# Shaping a minibinder for a VapC family toxin

The starting design is a 63-residue minibinder with no reliably predicted position on its target, a VapC family toxin from a type II toxin-antitoxin system in Verrucomicrobiota. All structures and binding outcomes here are computational estimates, and none has been measured.

Target sequence: MPMILLDTCTLLWLAMEPQKLSAHASTTLDQASIVWISAISAFEIAQKHAKGKLLLPLSPREWIETAMASHQLRLLPLDLESAVAAAALPNHHADPFDRLLIATAMHHQLTLVTPDPHIHAYPNLSTTW

Starting binder sequence: RTPPPDLSAAERERKLAGYKERYAAYATFELDPADPNVVVAEWYGYDSGAEDPELKTWRFRLQ

Folding the sequences together gives this model.
Amino acid sequence: MPMILLDTCTLLWLAMEPQKLSAHASTTLDQASIVWISAISAFEIAQKHAKGKLLLPLSPREWIETAMASHQLRLLPLDLESAVAAAALPNHHADPFDRLLIATAMHHQLTLVTPDPHIHAYPNLSTTW
Amino acid sequence: RTPPPDLSAAERERKLAGYKERYAAYATFELDPADPNVVVAEWYGYDSGAEDPELKTWRFRLQ
Repeated sequence: MPMILLDTCTLLWLAMEPQKLSAHASTTLDQASIVWISAISAFEIAQKHAKGKLLLPLSPREWIETAMASHQLRLLPLDLESAVAAAALPNHHADPFDRLLIATAMHHQLTLVTPDPHIHAYPNLSTTW
Repeated sequence: RTPPPDLSAAERERKLAGYKERYAAYATFELDPADPNVVVAEWYGYDSGAEDPELKTWRFRLQ
């Protein structure tokens, strides 16, 4: 069974708006042996919350912990190789959070679950939606 | 993946009261009448790119 990584949008939708997941993404999540989220998504959520760009009913920390427990998600820390490699990615996507997620998925050989067609365009990246 | 075990009624009430105490300024919290192991949180939030807030609902299982 594949090991997968969620992008930040997919994490938010899985937790709070599961109707926005495609049928295929939902099936993939149900069948996966390990579902990872990245510490980069935790940072993105906390930063957007602090800036008022994302409103949550709990603190970012408690929200993330609740989502992980509810959906049996594991947190993957950001390693040096992924962080450095993100800067060298082809310029299909400018968002640094997404570039870090892409590099993480490549380095750890994870399938990135994302609705974003710009991310699907990256070569040598396993993606699904 | 294995879902978490259910809490007792006393544990659910304690956890619900804790959410209300900590987060009343941001959201309302009530148990789902169809499943008392689930909390329904309601708050006003923005979708990405939205200009006006809208009422959001989140259902999550008590742990």

Each variant is made from, and compared with, the working design, meaning the best so far. Residues belong to the binder unless marked as the target's.

## 1. P3F and Y19F

Q: What follows from P3F in the N-terminal loop and Y19F in helix 1?

A: The modelled interface improves, and this becomes the working design. The binder now settles into place, with F3 against target H71 and Q72 and F19 against target L58. Both rings plausibly supply nonpolar packing, but neither can be credited alone.

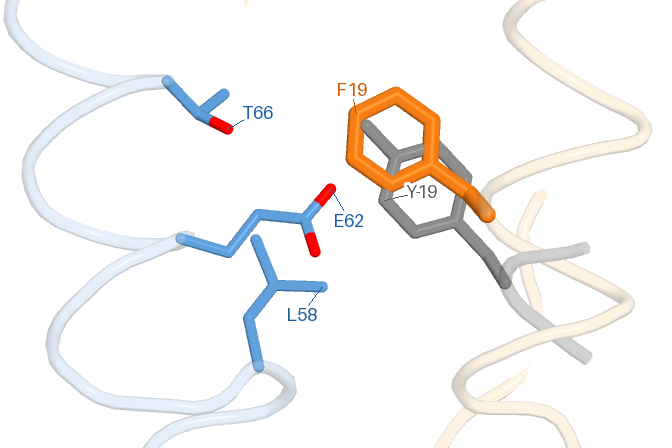
Y19F, with the old side chain gray, the new one orange, and target L58, E62 and T66 blue. In every panel, a dashed line is a polar contact in that particular model; the text goes by what most predictions agree on, which may be fewer bonds.

## 2. Y26Q

Q: How does the loop substitution Y26Q fare?

A: The modelled interface is rated about the same, so Y26 stays. Tyrosine only grazes target P57, whereas glutamine hydrogen-bonds to the backbone of target L56. W43 and Y46 gain packing on target L55, but R1 loses its backbone hydrogen bond with target A32, perhaps cancelling the gains.

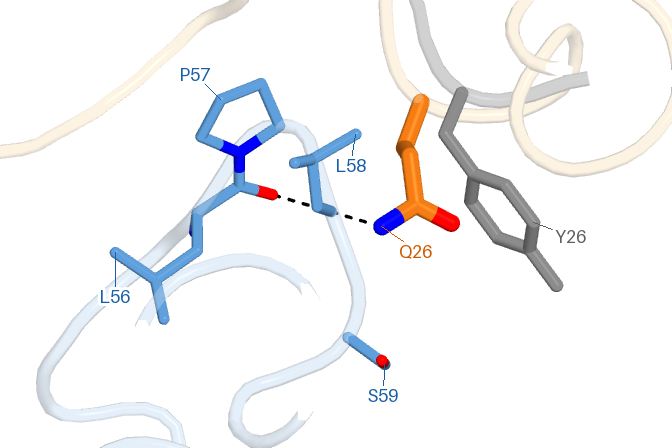
Y26Q beside target L56, P57, L58 and S59.

## 3. F3N, F19N and Y44W

Q: What happens when F3N and F19N accompany Y44W in strand 2?

A: The modelled interface deteriorates sharply, and the variant is dropped. It has no dependable placement. Small, polar asparagines probably cannot replace the rings lying on target H71, Q72 and L58, although enlarging Y44, which skims target L55, may also matter.

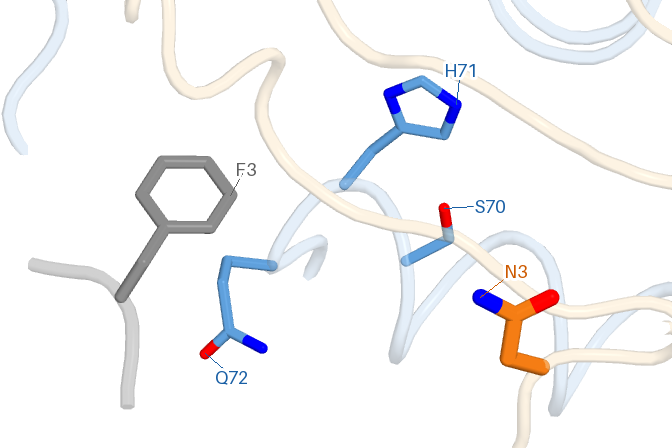
F3N laid onto the earlier design's pose, near target S70, H71 and Q72.

## 4. R1E, F3E and F19L

Q: What do R1E and F3E at the N-terminus do together with F19L in helix 1?

A: The calculation strongly disfavors them, and they are discarded. R1 hydrogen-bonds to the backbone of target L29, H71 and Q72, while the variant finds no clear position. Glutamate side chains cannot donate those bonds, but two packing rings also disappear, so the cause is unresolved.

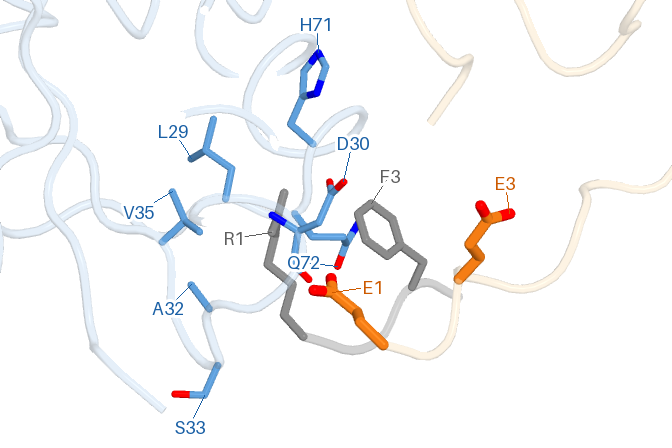
R1E and F3E laid onto the earlier design's pose, near target L29, A32, H71 and Q72.

## 5. Q63R

Q: What does Q63R do at the C-terminus?

A: It is favored by the calculation and joins the working design. Like glutamine, arginine rests on target A69, but it also packs against target S70 and hydrogen-bonds to that residue's backbone. The longer donor apparently outweighs packing lost elsewhere, on target P57, S59 and Q72.

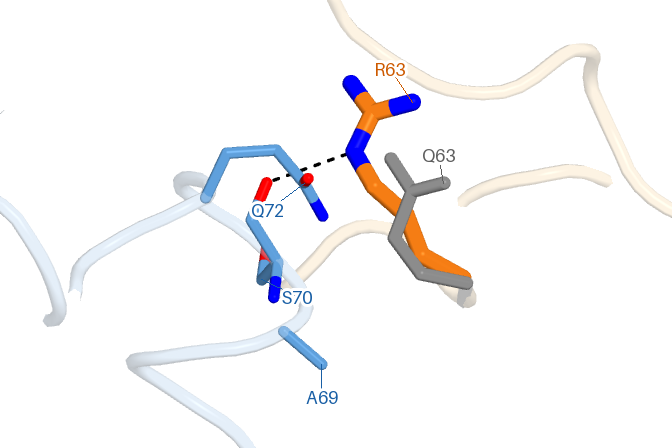
Q63R beside target A69, S70 and Q72.

## 6. R1A, Y23G and F29Y

Q: How does R1A fare with Y23G in helix 1 and F29Y in strand 1?

A: The modelled interface deteriorates greatly, so none is kept. Placement becomes uncertain. Alanine removes R1's side-chain donors, glycine removes Y23's means of bonding to target S59 and E62, and a hydroxyl joins the ring touching target L58. Any of these could contribute.

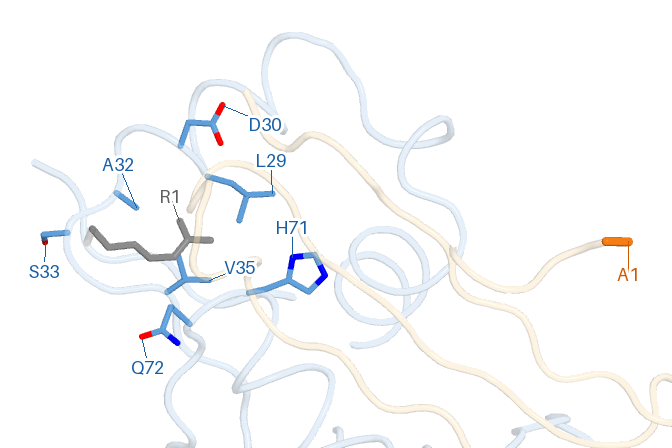
R1A laid onto the earlier design's pose, near target L29, A32, H71 and Q72.

## 7. W43I

Q: What is the effect of W43I in strand 2?

A: It is strongly disfavored by the calculation, and W43 remains. Isoleucine keeps tryptophan's contacts with target L56 and P57 and adds target L55, so the contacts do not explain the result. A broad, flat ring may cover this loop better.

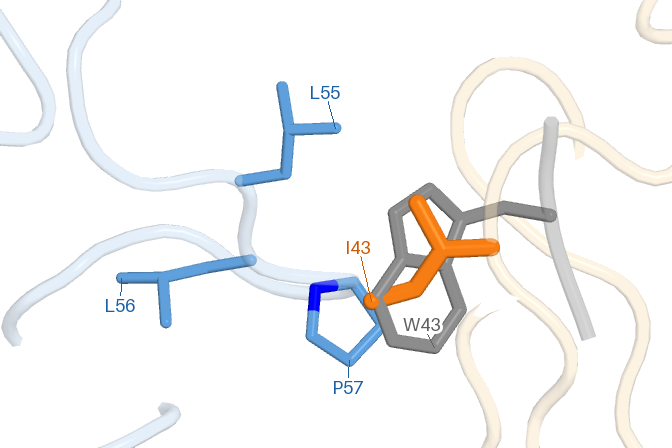
W43I beside target L55, L56 and P57.

## 8. P4Q

Q: What comes of P4Q in the N-terminal loop?

A: The modelled interface deteriorates markedly, so proline is retained. P4 lies against target Q72, which glutamine hardly reaches. A41 gains contact with target P57, but R1 loses its backbone bond to target A32. Proline's rigidity may help position the terminus.

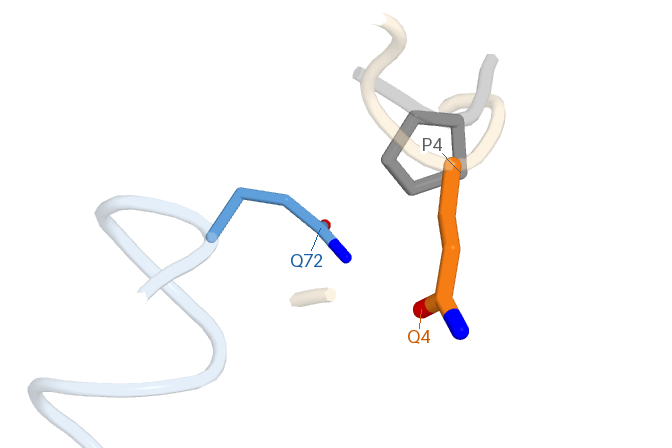
P4Q beside target Q72.

## 9. R1M

Q: How does the N-terminus respond to R1M?

A: The calculation heavily disfavors it, and R1 stays. The binder can no longer be placed with confidence. Methionine is long and flexible, but its side chain cannot donate hydrogen bonds to the backbone of target L29, H71 and Q72, suggesting that length alone is insufficient.

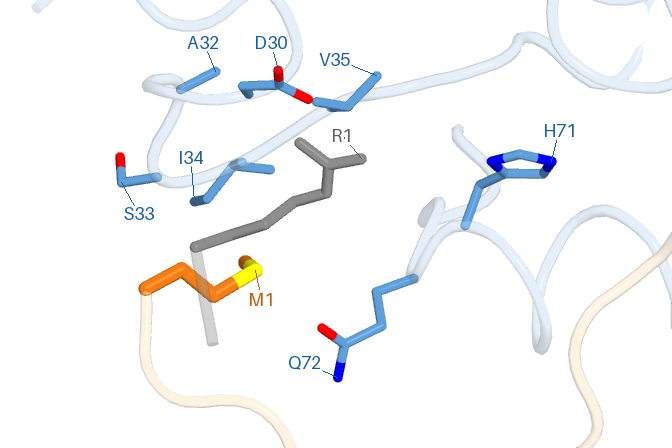
R1M near target A32, S33, V35, H71 and Q72.

## 10. Y23W

Q: What does Y23W do in helix 1?

A: The modelled interface deteriorates severely, and the substitution is dropped. Y23 packs against target L58 and E62 and hydrogen-bonds to target S59 and E62. With tryptophan, no reliable arrangement emerges, probably because the bulkier ring lacks a suitably placed hydroxyl.

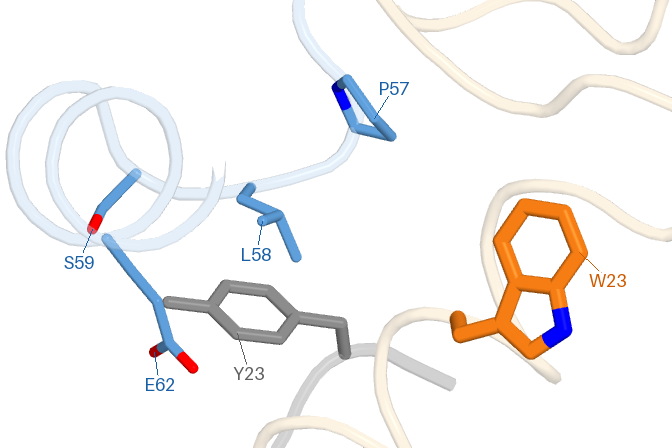
Y23W laid onto the earlier design's pose, near target L58, S59 and E62.

## 11. F3V

Q: How does F3V fare in the N-terminal loop?

A: It is disfavored by the calculation, so F3 remains. Valine still meets target Q72 but misses target H71, suggesting that the ring's reach matters. Despite some new packing elsewhere, R1 loses its bond to target A32, and R63 releases target S70.

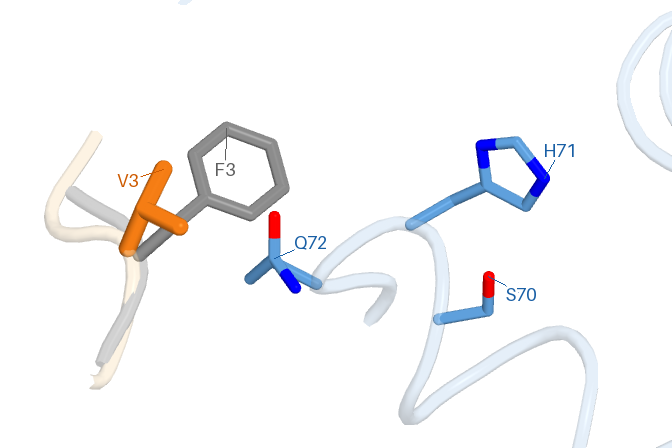
F3V beside target S70, H71 and Q72.

## 12. Y26Q

Q: What does Y26Q do in a working design carrying R63?

A: The modelled interface improves, and Q26 is carried forward. A glancing contact with target P57 again gives way to a hydrogen bond to the backbone of target L56. Y23, A27 and W43 gain packing on target S59, P57 and M16, respectively. Unlike in variant 2, R1 keeps its bond to target A32, which may explain the difference.

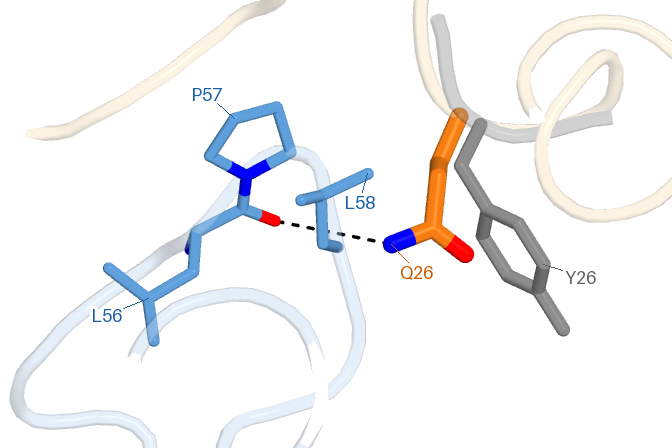
Y26Q beside target L56, P57 and L58.

## 13. Q26Y and W43F

Q: What happens when the reversal Q26Y accompanies W43F in strand 2?

A: The calculation strongly disfavors the pair, and neither is kept. The side chains bonding to the backbone of target L56 and L55 are replaced, and the pose becomes uncertain. Variant 5 holds its position with Y26, which implicates W43F: phenylalanine is smaller and lacks the indole NH donor.

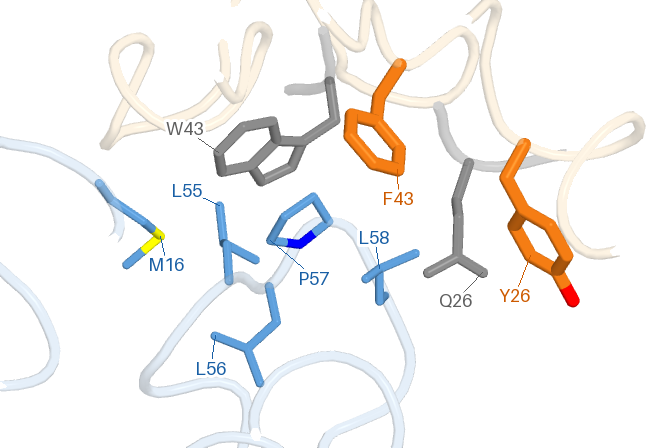
W43F and Q26Y near target M16, L55, L56 and P57.

## 14. F19Y and W58M

Q: What follows from F19Y in helix 1 with W58M in strand 3?

A: The modelled interface deteriorates, leaving the working design unchanged. Y19 keeps target L58 but loses target E62. Methionine preserves much of W58's packing, but loses target L58 and the hydrogen bond to the backbone of target A15. R1 also loses contacts, and gains such as a salt bridge from K56 to target E17 apparently fall short. Neither substitution is isolated.

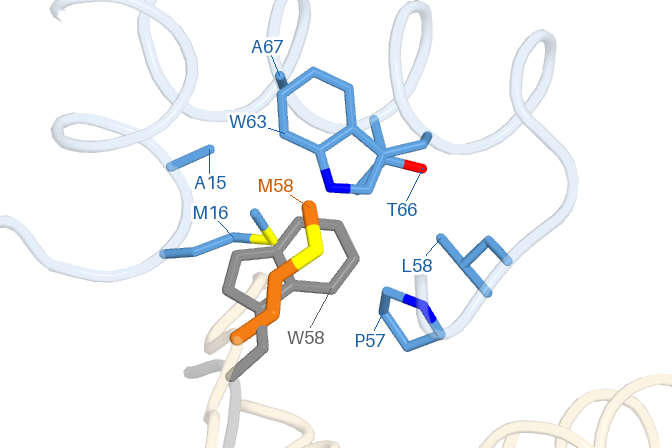
W58M among target A15, M16, P57, L58, W63 and T66.

## 15. R1W

Q: What is the effect of R1W at the N-terminus?

A: It is heavily disfavored by the calculation and discarded. Arginine's hydrogen-bond network vanishes, tryptophan finds no lasting contact, and F3 and P4 lose their packing too. Salt bridges form from D47 to target K20 and from K56 to target E17, but seem a poor exchange for an anchored terminus.

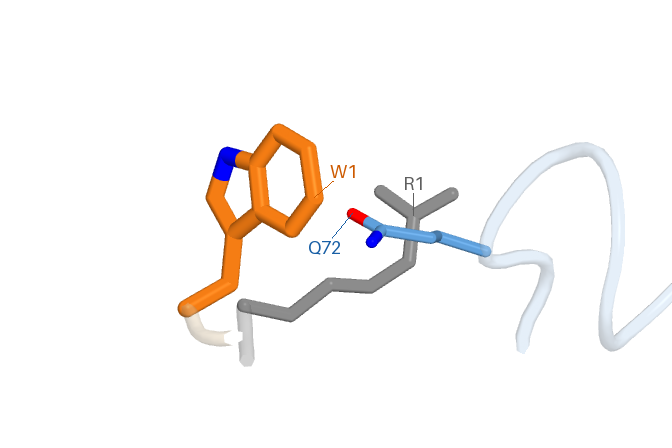
R1W near target Q72, with the old binder laid onto the new pose.

## 16. L31F, A50G and P53L

Q: How do L31F in strand 1, A50G in a loop and P53L in strand 3 fare?

A: The modelled interface improves, and all three enter the working design. None of these positions touches the target steadily beforehand, and afterwards only L53 brushes target L55. Meanwhile, Y46 gains a hydrogen bond to the backbone of target G52 and packing on target K53, and K56 forms a salt bridge with target E17. The benefit may be indirect and cannot be assigned to one substitution.

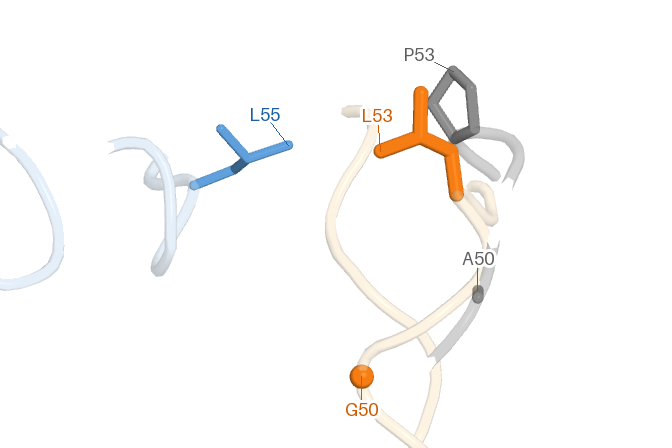
P53L and A50G with target L55.

## 17. R22N and W58T

Q: What comes of R22N in helix 1 with W58T in strand 3?

A: The modelled interface deteriorates steeply, and both are rejected. Neutral asparagine loses R22's salt bridge with target E62. Threonine, probably too small to span W58's patch, keeps only target M16. Y23 and Q26 also lose hydrogen bonds to the target backbone. Either substitution, or both, could be responsible.

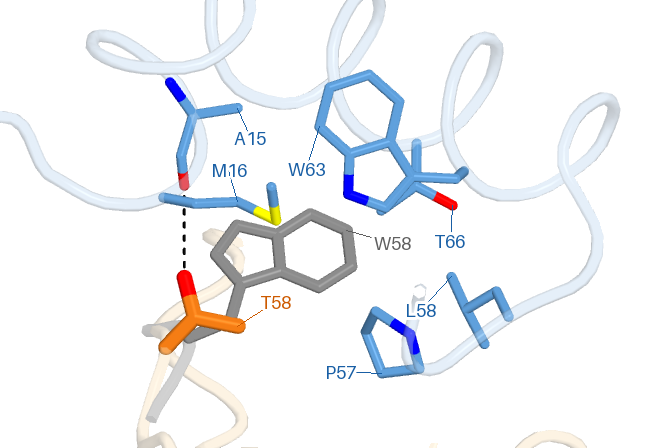
W58T among target A15, M16, P57, L58, W63 and T66.

## The resulting design

Variant 16 is the overall best, with a confidently predicted interface that is greatly improved over the start. It carries P3F, Y19F, Y26Q, L31F, A50G, P53L and Q63R.

Final binder sequence: RTFPPDLSAAERERKLAGFKERYAAQATFEFDPADPNVVVAEWYGYDSGGEDLELKTWRFRLR

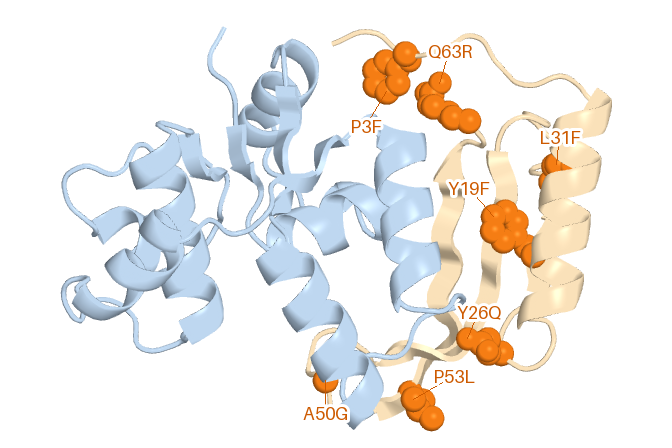
The final complex, with the target pale blue, the binder pale orange and side chains that differ from the start as orange spheres.

## What this target wants from a binder

The predictions favor aromatic side chains over the nonpolar patch around target M16 and L55 to L58. W43 and W58 combine broad packing with hydrogen bonds to the target backbone, while F19 and F29 cover target L58. Nearby, Y23 offers a hydroxyl to target S59 and E62, and the positive R22 and K56 pair with target E62 and E17.

They also favor donors that reach exposed target backbone: arginine at 1 and 63 and, depending on context, glutamine at 26. Phenylalanine at 3 and proline at 4 complete the N-terminal anchor around target H71 and Q72.

The calculation argues against replacing R1 with a hydrophobic residue, shrinking F3 or W43, enlarging Y23, or exchanging P4 for glutamine. Smaller residues at 58 are disfavored too, though they are tested only alongside other substitutions.